Scientist: The target is the ribonuclease P protein component from a Flavobacteriales bacterium, and the site poses a mixed chemical problem. Lysines and an arginine give it positive charge, yet phenylalanines, a tyrosine and an isoleucine lie among them. A binder has to satisfy charge and cover greasy surface at once. What are we working from?

Colleague: A nanobody, with both chains numbered straight along the sequence. Everything here, structures and outcomes alike, is a computed prediction, and nothing has been measured.

Target sequence: MFSFHKQERLNNKKRINKLFRSGKFFSQEPFQIYWLETKQEKNIIELLVSVPKKNIKFAVNRNIIKRMVKEAYRLNKKALQEQVNREKKSFSVAIIYMNNKIPSYLYVEKKIKLILERFTTII
Starting nanobody: QVQLQESGGGLVQAGGSLRLSCAASGRTFILYYMGWFRQAPGKEREFVAAVDLSDGKTYYADSVKGRFTISRDNAKNTVFLQMNSLKPEDTAVYYCAGLAYDVDPKDPESYVYWGKGTQVTVSS

Predicted starting complex, target first:
Amino acid sequence: MFSFHKQERLNNKKRINKLFRSGKFFSQEPFQIYWLETKQEKNIIELLVSVPKKNIKFAVNRNIIKRMVKEAYRLNKKALQEQVNREKKSFSVAIIYMNNKIPSYLYVEKKIKLILERFTTII
Amino acid sequence: QVQLQESGGGLVQAGGSLRLSCAASGRTFILYYMGWFRQAPGKEREFVAAVDLSDGKTYYADSVKGRFTISRDNAKNTVFLQMNSLKPEDTAVYYCAGLAYDVDPKDPESYVYWGKGTQVTVSS
Repeated sequence: MFSFHKQERLNNKKRINKLFRSGKFFSQEPFQIYWLETKQEKNIIELLVSVPKKNIKFAVNRNIIKRMVKEAYRLNKKALQEQVNREKKSFSVAIIYMNNKIPSYLYVEKKIKLILERFTTII
Repeated sequence: QVQLQESGGGLVQAGGSLRLSCAASGRTFILYYMGWFRQAPGKEREFVAAVDLSDGKTYYADSVKGRFTISRDNAKNTVFLQMNSLKPEDTAVYYCAGLAYDVDPKDPESYVYWGKGTQVTVSS
């Protein structure tokens, strides 16, 4: 059973602000990713999933996409989390959906896997 | 990497008007809200107005409702603050701010990007 705990959710205002102000970023269509190494006692990745209103007008559709991304992350994060644990590092990460259409889950999961694989090579 | 640049501040007599502008540049696609905050000497920074960049919904502090109007030009990533019926109590440095995720637009601690500020002085 894979989990996505409350501690893995990036909701701390100071860390969010630092991520967007100073974080590194890359693209993996249909996503933009911001990331920043943080100094926390736990070896953890804190994740924020953003689906901008200007891209997806209705809240129900934004929530569907957010859930797809979170589910894909939850199911595919194991190798990355193990690496982060071994290296005793912590990160703030934002994944931002840039398209104006609702994607299929299979498409989202394919792209999230690529994002996580790239992450393991650059950290 | 978003930069915010205010303009339009100055000295005006009570009852007068000023229009502030804030231009956003860089990775502006990240922005959910743009807003205005102000800070008078010896006081904490306070919320003035904000606009939702997706649907244009506006938010105002009670102290400025009916006197100030926030608006935007989506084509240029610019917001404006029209300040009418100015009072000496409106004297402050006015800051433009950008918010990068969907939370309460009235809370200054949620805002990520800040301009350098523009002085507004209202004489009696």

Colleague: In the starting model, the binder's Arg27, Phe29, Ile30 and Tyr32 (CDR1) cover target residues including Phe20, Phe25, Tyr34, Pro52 and Met98. Its Asp52 (CDR2) and Asp102 (CDR3) pair with the target's Lys53, and Asp107 with Lys13. The rest of CDR3 lies along Ile16, Asn17, Phe20 and Arg21.

Scientist: The first mutant combines F29S and S54D. What do those residues do beforehand?

Colleague: Phe29 packs against the target's Gln32 and Met98, and its backbone hydrogen-bonds Lys54. Ser54 rests on Lys53 and Lys54. The pair is computed to be strongly unfavorable, so the starting nanobody remains the best design so far. The model finds no reliable bound arrangement, leaving no new contacts to read. Losing Phe29's large hydrophobic side chain may be the cost, though the two substitutions aren't separated.

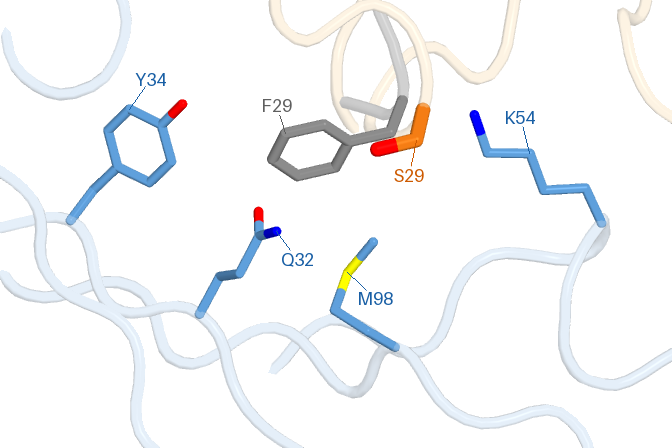
Close-up of F29S, with the old side chain in gray, the new one in orange and the target's Gln32, Tyr34, Lys54 and Met98 in blue. Throughout, dashed lines are the polar contacts of just the one model drawn; the text goes by what most predictions agree on, which may be fewer bonds.

Scientist: From the same design, the next mutant carries Y32W, D102S and Y113L.

Colleague: Tyr32 hydrogen-bonds the target's Ser50 and packs on Pro52. Asp102 forms a salt bridge with Lys53. Tyr113 lies on Phe20, and its side chain hydrogen-bonds that residue's backbone. The mutant underperforms by a wide margin in silico and is dropped. Again, the predicted complex is too uncertain to show contacts. Serine can't replace the negative charge of Asp102, a plausible contributor, but blame can't be divided among the three.

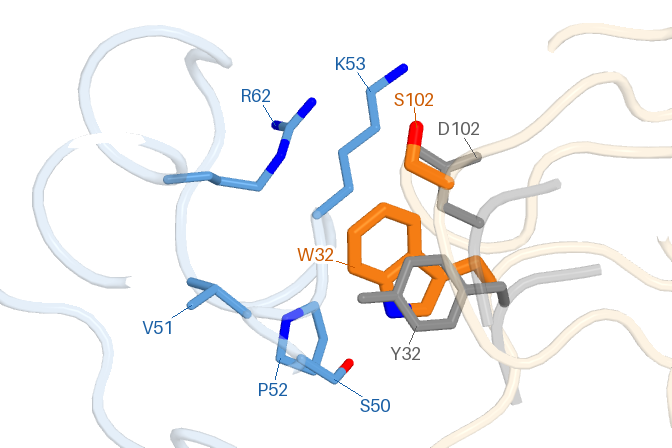
Close-up of Y32W and D102S near the target's Ser50, Val51, Pro52, Lys53 and Arg62.

Scientist: Next, F29S returns, now with E109G and V112I.

Colleague: Besides Phe29's contacts, Glu109 offers a backbone hydrogen bond to the target's Asn17. Val112 packs on Asn17, Phe20 and Arg21, with a backbone hydrogen bond to Arg21. This mutant, too, is computed to be far less favorable, and the best design so far stands. Ser29 keeps its backbone bond to Lys54 but loses the packing. Gly109 loses the Asn17 bond and only grazes Lys13, while Ile112 keeps most of Val112's contacts. The missing Phe29 packing is a likely, unproven, part of the loss.

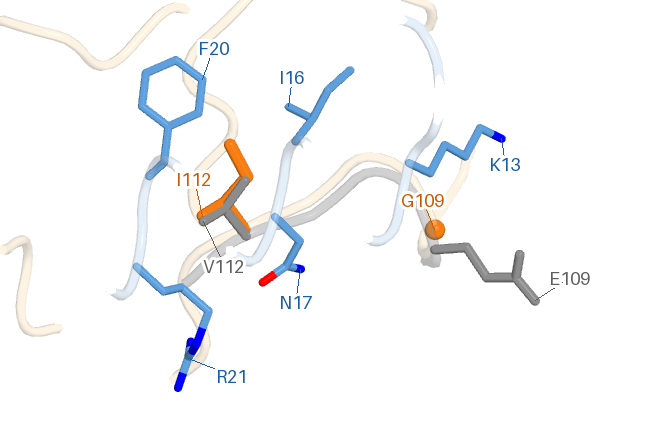
Close-up of V112I and E109G beside the target's Lys13, Ile16, Asn17, Phe20 and Arg21.

Scientist: Then Y32K, S54G and Y111I together?

Colleague: Tyr32 and Ser54 still have their contacts with Ser50, Pro52 and the two lysines, while Tyr111 makes only slight contact with Asn17. The mutant is computed to be unfavorable, though less drastically, and isn't kept. Lys32 and Gly54 make only light contacts, and Ile30 loses Phe20 and Ile96. There are gains: Gln1 hydrogen-bonds the backbone of Gly23, and Asp55 pairs with Lys53. A likely problem is Lys32's positive charge beside the target's Lys53.

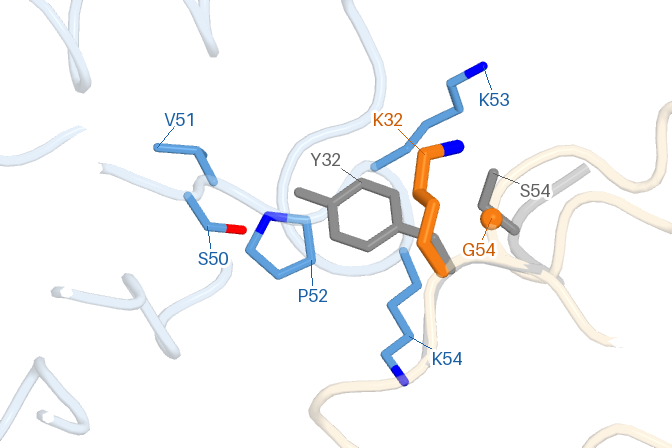
Close-up of Y32K and S54G near the target's Ser50, Val51, Pro52, Lys53 and Lys54.

Scientist: What about Y32F with A100W?

Colleague: Tyr32 has its Ser50 hydrogen bond and Pro52 packing, and the small Ala100 sits against the target's Phe20. In silico, the double mutant underperforms badly, so the design is unchanged. No dependable interface is predicted. Tryptophan may be too large for the space Ala100 occupies, but Y32F changes at the same time.

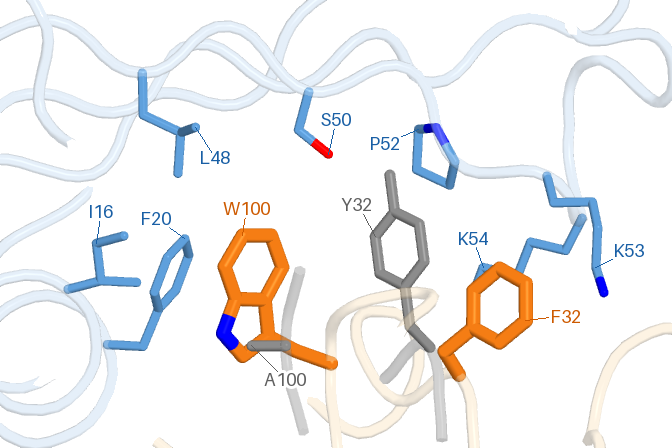
Close-up of Y32F and A100W with the target's Ile16, Phe20, Leu48, Ser50, Pro52, Lys53 and Lys54.

Scientist: The next mutant has R27L, S54R and S110V.

Colleague: Arg27 packs on the target's Phe25 and Tyr34 and hydrogen-bonds Gln32 and Tyr34. Ser54 lies on Lys53 and Lys54, and Ser110 lightly meets Lys13 and Asn17. The combination is computed to be highly unfavorable and goes no further. Its contacts can't be read with confidence. Arg54 would add positive charge beside two lysines, which may contribute to the loss.

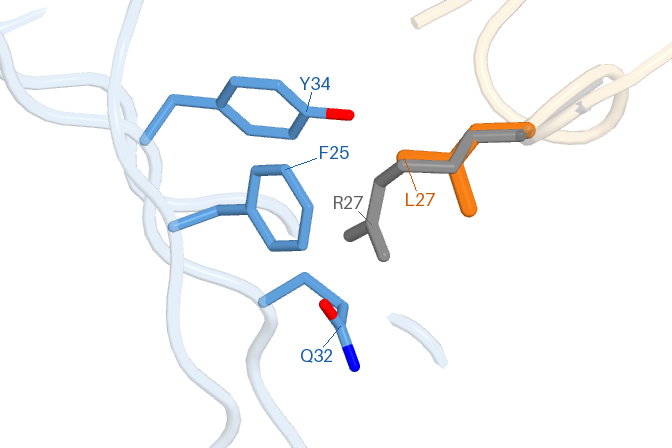
Close-up of R27L, with the variant laid onto the earlier design's pose, near the target's Phe25, Gln32 and Tyr34.

Scientist: Now Y32L and Y101W.

Colleague: Tyr32 makes the Ser50 and Pro52 contacts, while Tyr101 packs on Ile16. This mutant outperforms its parent in silico and becomes the best design so far. Leu32 keeps Pro52 but gives up the Ser50 hydrogen bond. Trp101 reaches Lys13, Ile16 and Phe20 and hydrogen-bonds Asn17. Gln1 also bonds the backbone of Gly23, and Asp55 pairs with Lys53. Tryptophan's larger aromatic surface plausibly helps, but the two substitutions arrive together.

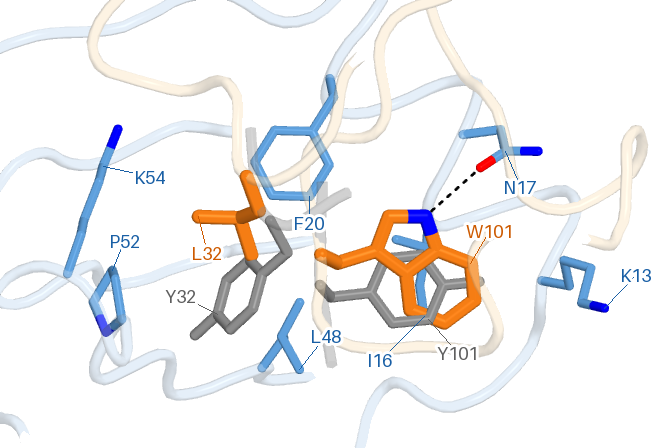
Close-up of Y101W and Y32L with the target's Lys13, Ile16, Asn17, Phe20, Leu48, Pro52 and Lys54.

Scientist: Building on that, S54G and V112T?

Colleague: Ser54 packs on the target's two lysines. Val112 packs on Asn17, Phe20 and Arg21, with its backbone bonded to Arg21. The pair is computed to be favorable, and both substitutions are carried forward. Gly54 touches the lysines only lightly, while Asp55 now packs on Lys53. Thr112 keeps the packing and adds a hydrogen bond to Asn17. That polar match is a reasonable explanation, though not an isolated one.

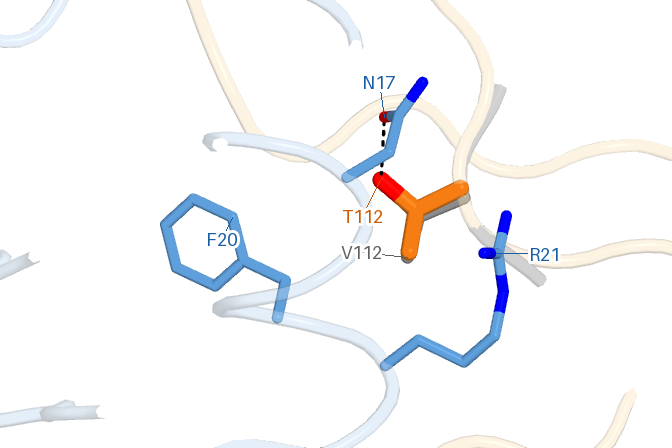
Close-up of V112T beside the target's Asn17, Phe20 and Arg21.

Scientist: On this new design, the mutant is L31Q, A100Y and S110R.

Colleague: Leu31 supplies a backbone hydrogen bond to Lys54, Ala100 packs on Phe20, and Ser110 brushes Lys13 and Asn17. The mutant lags far behind in silico, and none of it is retained. The model gives no trustworthy placement. Arg110 would bring positive charge near the target's Lys13, a possible source of repulsion.

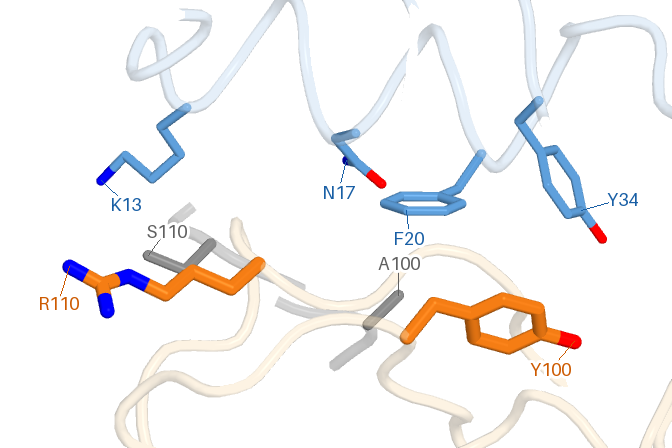
Close-up of S110R and A100Y near the target's Lys13, Asn17, Phe20 and Tyr34.

Scientist: And D102E, V103A and S110A?

Colleague: In the current model, Asp102 has lost its lasting contact with the target, and Val103 has none either. Ser110 lightly touches Lys13 and Asn17. This triple mutant is computed to be favorable and is now the best design so far. Glu102 forms a salt bridge with the target's Lys66, Ala103 remains without a contact, and Ala110 just meets Asn17. Gln1 packs on Phe25, and Trp101 hydrogen-bonds Asn17. The new charge pairing is a sensible partial explanation.

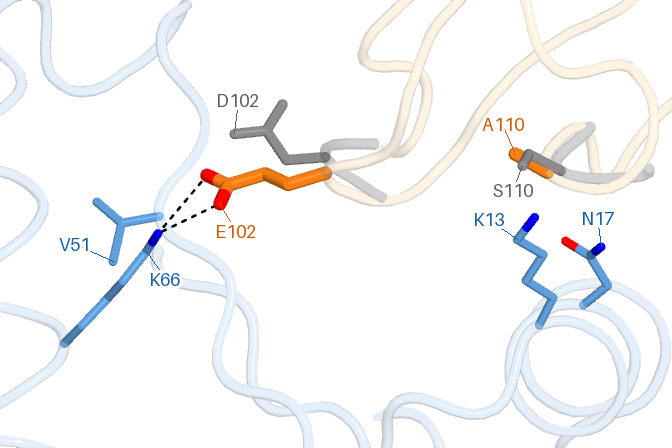
Close-up of D102E and S110A with the target's Lys13, Asn17, Val51 and Lys66.

Scientist: Next come I30F, A100Q and T112E.

Colleague: Ile30 packs on the target's Phe20, Tyr34 and Ile96, and Ala100 on Phe20. Thr112 hydrogen-bonds Asn17, packs on Asn17, Phe20 and Arg21, and has a backbone bond to Arg21. The mutant is computed to be very unfavorable, so its parent stays. No clear bound pose emerges. Gln100 puts a longer, polar side chain where a small one met Phe20, which may hurt.

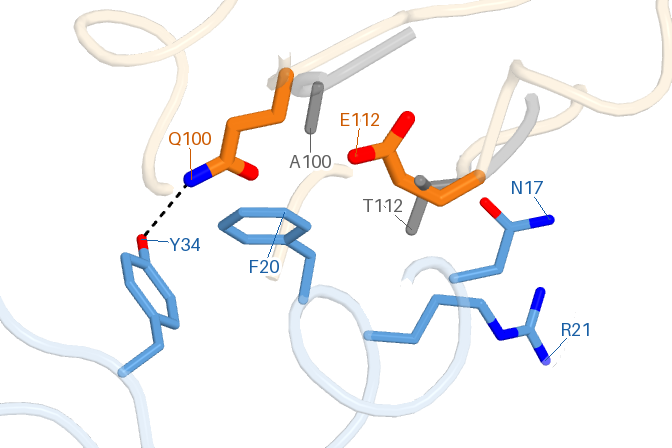
Close-up of T112E and A100Q near the target's Asn17, Phe20, Arg21 and Tyr34.

Scientist: Then I30F again, with L31M and E109D.

Colleague: Ile30 has those three hydrophobic partners, while Leu31 and Glu109 contribute backbone hydrogen bonds to Lys54 and Asn17. The mutant underperforms in silico, a plain loss rather than a severe one, and is set aside. Yet Phe30, Met31 and Asp109 keep every one of those contacts, so the contacts don't explain the result.

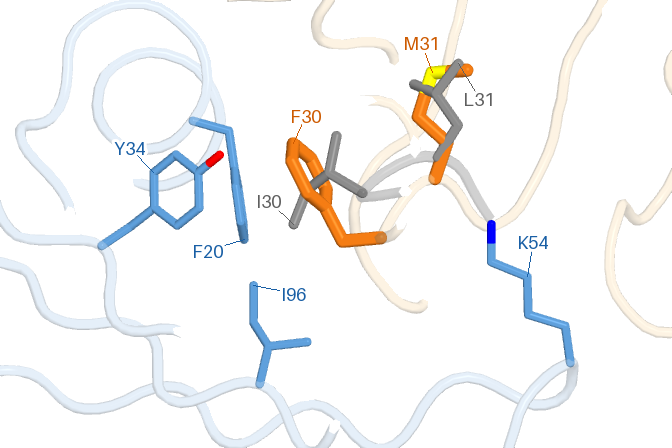
Close-up of I30F and L31M beside the target's Phe20, Tyr34, Lys54 and Ile96.

Scientist: Now I30Y, G54W and T112N?

Colleague: Ile30 covers Phe20, Tyr34 and Ile96, Gly54 lightly touches the two lysines, and Thr112 engages Asn17, Phe20 and Arg21. The combination is computed to be far worse than its parent, which is kept. There is no reliable interface to inspect. Trp54 is a very bulky replacement for glycine and may be hard to fit, but the other two changes could matter as well.

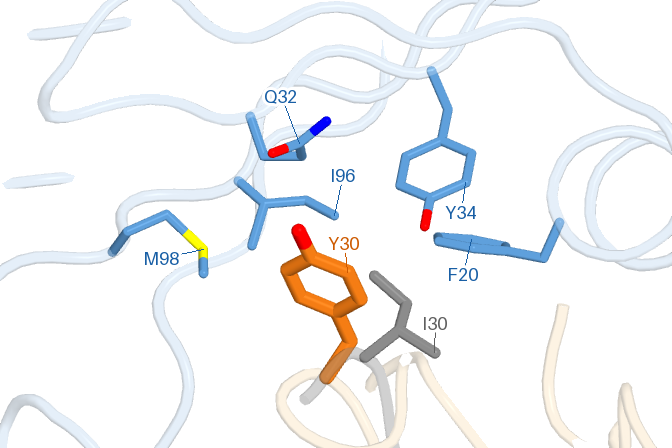
Close-up of I30Y near the target's Phe20, Gln32, Tyr34, Ile96 and Met98.

Scientist: The following mutant joins R27L, A110Q and T112Q.

Colleague: Arg27 packs on Phe25 and hydrogen-bonds Gln32 and Tyr34. Ala110 barely meets Asn17, and Thr112 has its contacts with Asn17, Phe20 and Arg21. In silico, this mutant falls far short, and the design doesn't change. Leu27 keeps Phe25 but loses both hydrogen bonds. Gln110 packs on Lys13, and Gln112 keeps its hydrogen bonds but not the Arg21 packing. Trp101 loses Lys13 and Asn17, and Asp55 loses its packing on Lys53. Leucine's inability to replace arginine's polar contacts probably contributes.

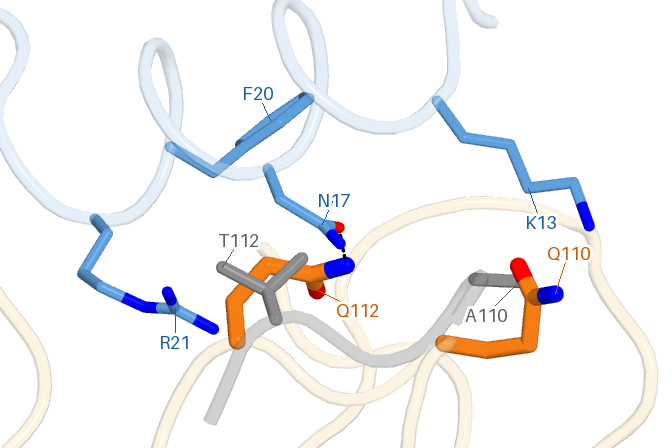
Close-up of T112Q and A110Q with the target's Lys13, Asn17, Phe20 and Arg21.

Scientist: What of K106R and P108E?

Colleague: Neither Lys106 nor Pro108 has a lasting target contact. The double mutant is computed to be neutral, about level with its parent, and isn't adopted. Arg106 and Glu108 also stay clear of the target, although Trp101 now packs on Phe20. Their distance from the target fits the small effect.

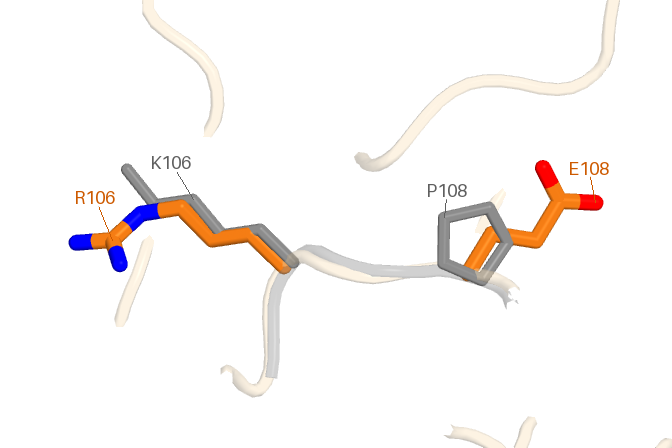
Close-up of K106R and P108E, with no target residue close enough to be drawn.

Scientist: And I30Y, E109T and Y113L?

Colleague: Ile30 packs on Phe20, Tyr34 and Ile96, and Glu109's backbone bonds Asn17. Tyr113 packs on Phe20 and bonds its backbone. The mutant is computed to be deeply unfavorable and is rejected. Tyr30 loses Ile96, Thr109 hydrogen-bonds Lys13 instead, and Leu113 only skims Arg21. Thr28 and Phe29 gain contacts, while Gln1 and Trp101 lose some. Losing Tyr113's aromatic ring against Phe20 is a likely factor.

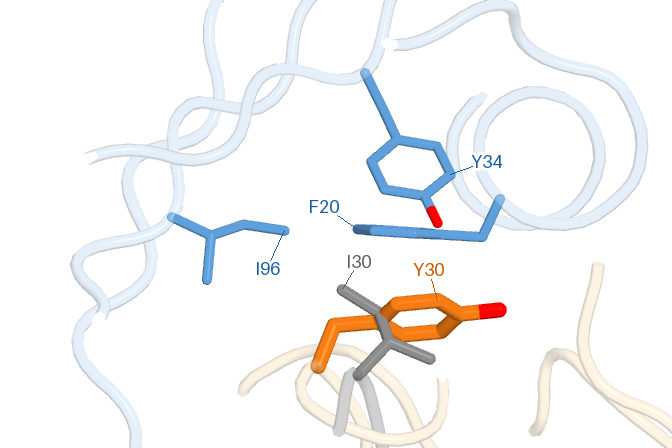
Close-up of I30Y beside the target's Phe20, Tyr34 and Ile96.

Scientist: How about K106R, Y111I and Y113F?

Colleague: Lys106 is clear of the target, Tyr111 lightly touches Asn17, and Tyr113 has its packing and hydrogen bond at Phe20. This mutant outperforms its parent in silico and replaces it. Arg106 still makes no contact. Ile111 gains backbone bonds to Asn17 and Arg21, and Ala110 gains one to Asn17. Phe113 packs on Phe20 and Arg21, though Thr112 loses its packing on those two. Phe113 keeps an aromatic ring against Phe20, which may help it tolerate the lost hydroxyl.

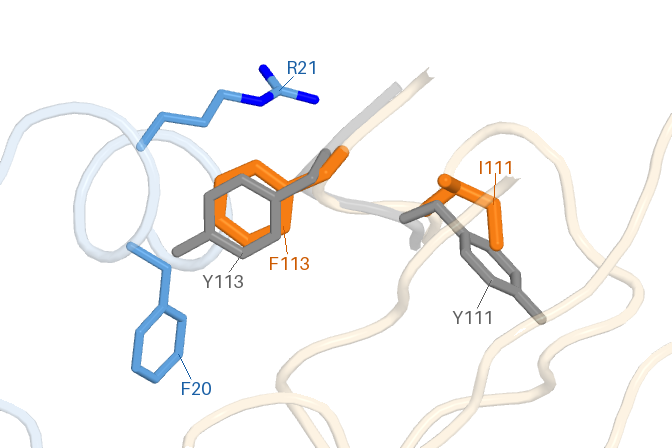
Close-up of Y113F and Y111I near the target's Phe20 and Arg21.

Scientist: So where does that leave us?

Colleague: That mutant is the overall best, predicted to be far better than the starting nanobody, with a confidently modelled interface.

Final nanobody: QVQLQESGGGLVQAGGSLRLSCAASGRTFILLYMGWFRQAPGKEREFVAAVDLGDGKTYYADSVKGRFTISRDNAKNTVFLQMNSLKPEDTAVYYCAGLAWEADPRDPEAITFWGKGTQVTVSS

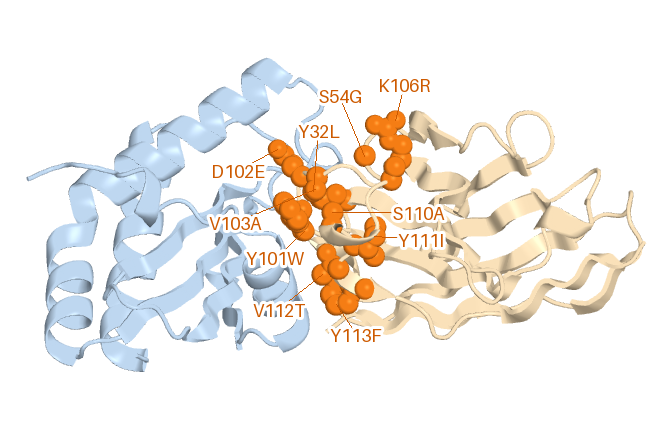
The whole final complex, with the target in pale blue, the binder in pale orange and the side chains that differ from the start as orange spheres.

Scientist: What does this target want from a binder?

Colleague: In CDR1, the predictions favor Arg27 for Phe25, Gln32 and Tyr34, Phe29 for Gln32 and Met98, and Ile30 for Phe20 and Tyr34. Replacements there appear only in losing combinations. Position 32 accepts leucine against Pro52, while lysine, phenylalanine and tryptophan all appear in losing mutants.

Scientist: And the charged and CDR3 positions?

Colleague: Acids suit the target's lysines: Asp52 and Asp55 at Lys53, Glu102 at Lys66, and Asp107 at Lys13. Of these, only position 102 is varied. Trp101 suits Lys13, Ile16 and Asn17. Thr112 suits Asn17, and the isoleucine, glutamate, asparagine and glutamine mutants all lose. An aromatic residue at 113 suits Phe20, whereas leucine loses twice.

Scientist: What should be avoided?

Colleague: Be wary of bulk at Ala100, where tryptophan, tyrosine and glutamine all lose, and of added positive charge at 32, 54 or 110. Glycine at 54 and isoleucine at 111 each appear in both a losing and a winning mutant, so their value depends on context or companions. Because every mutant combines substitutions, these are preferences to test one at a time, not settled rules.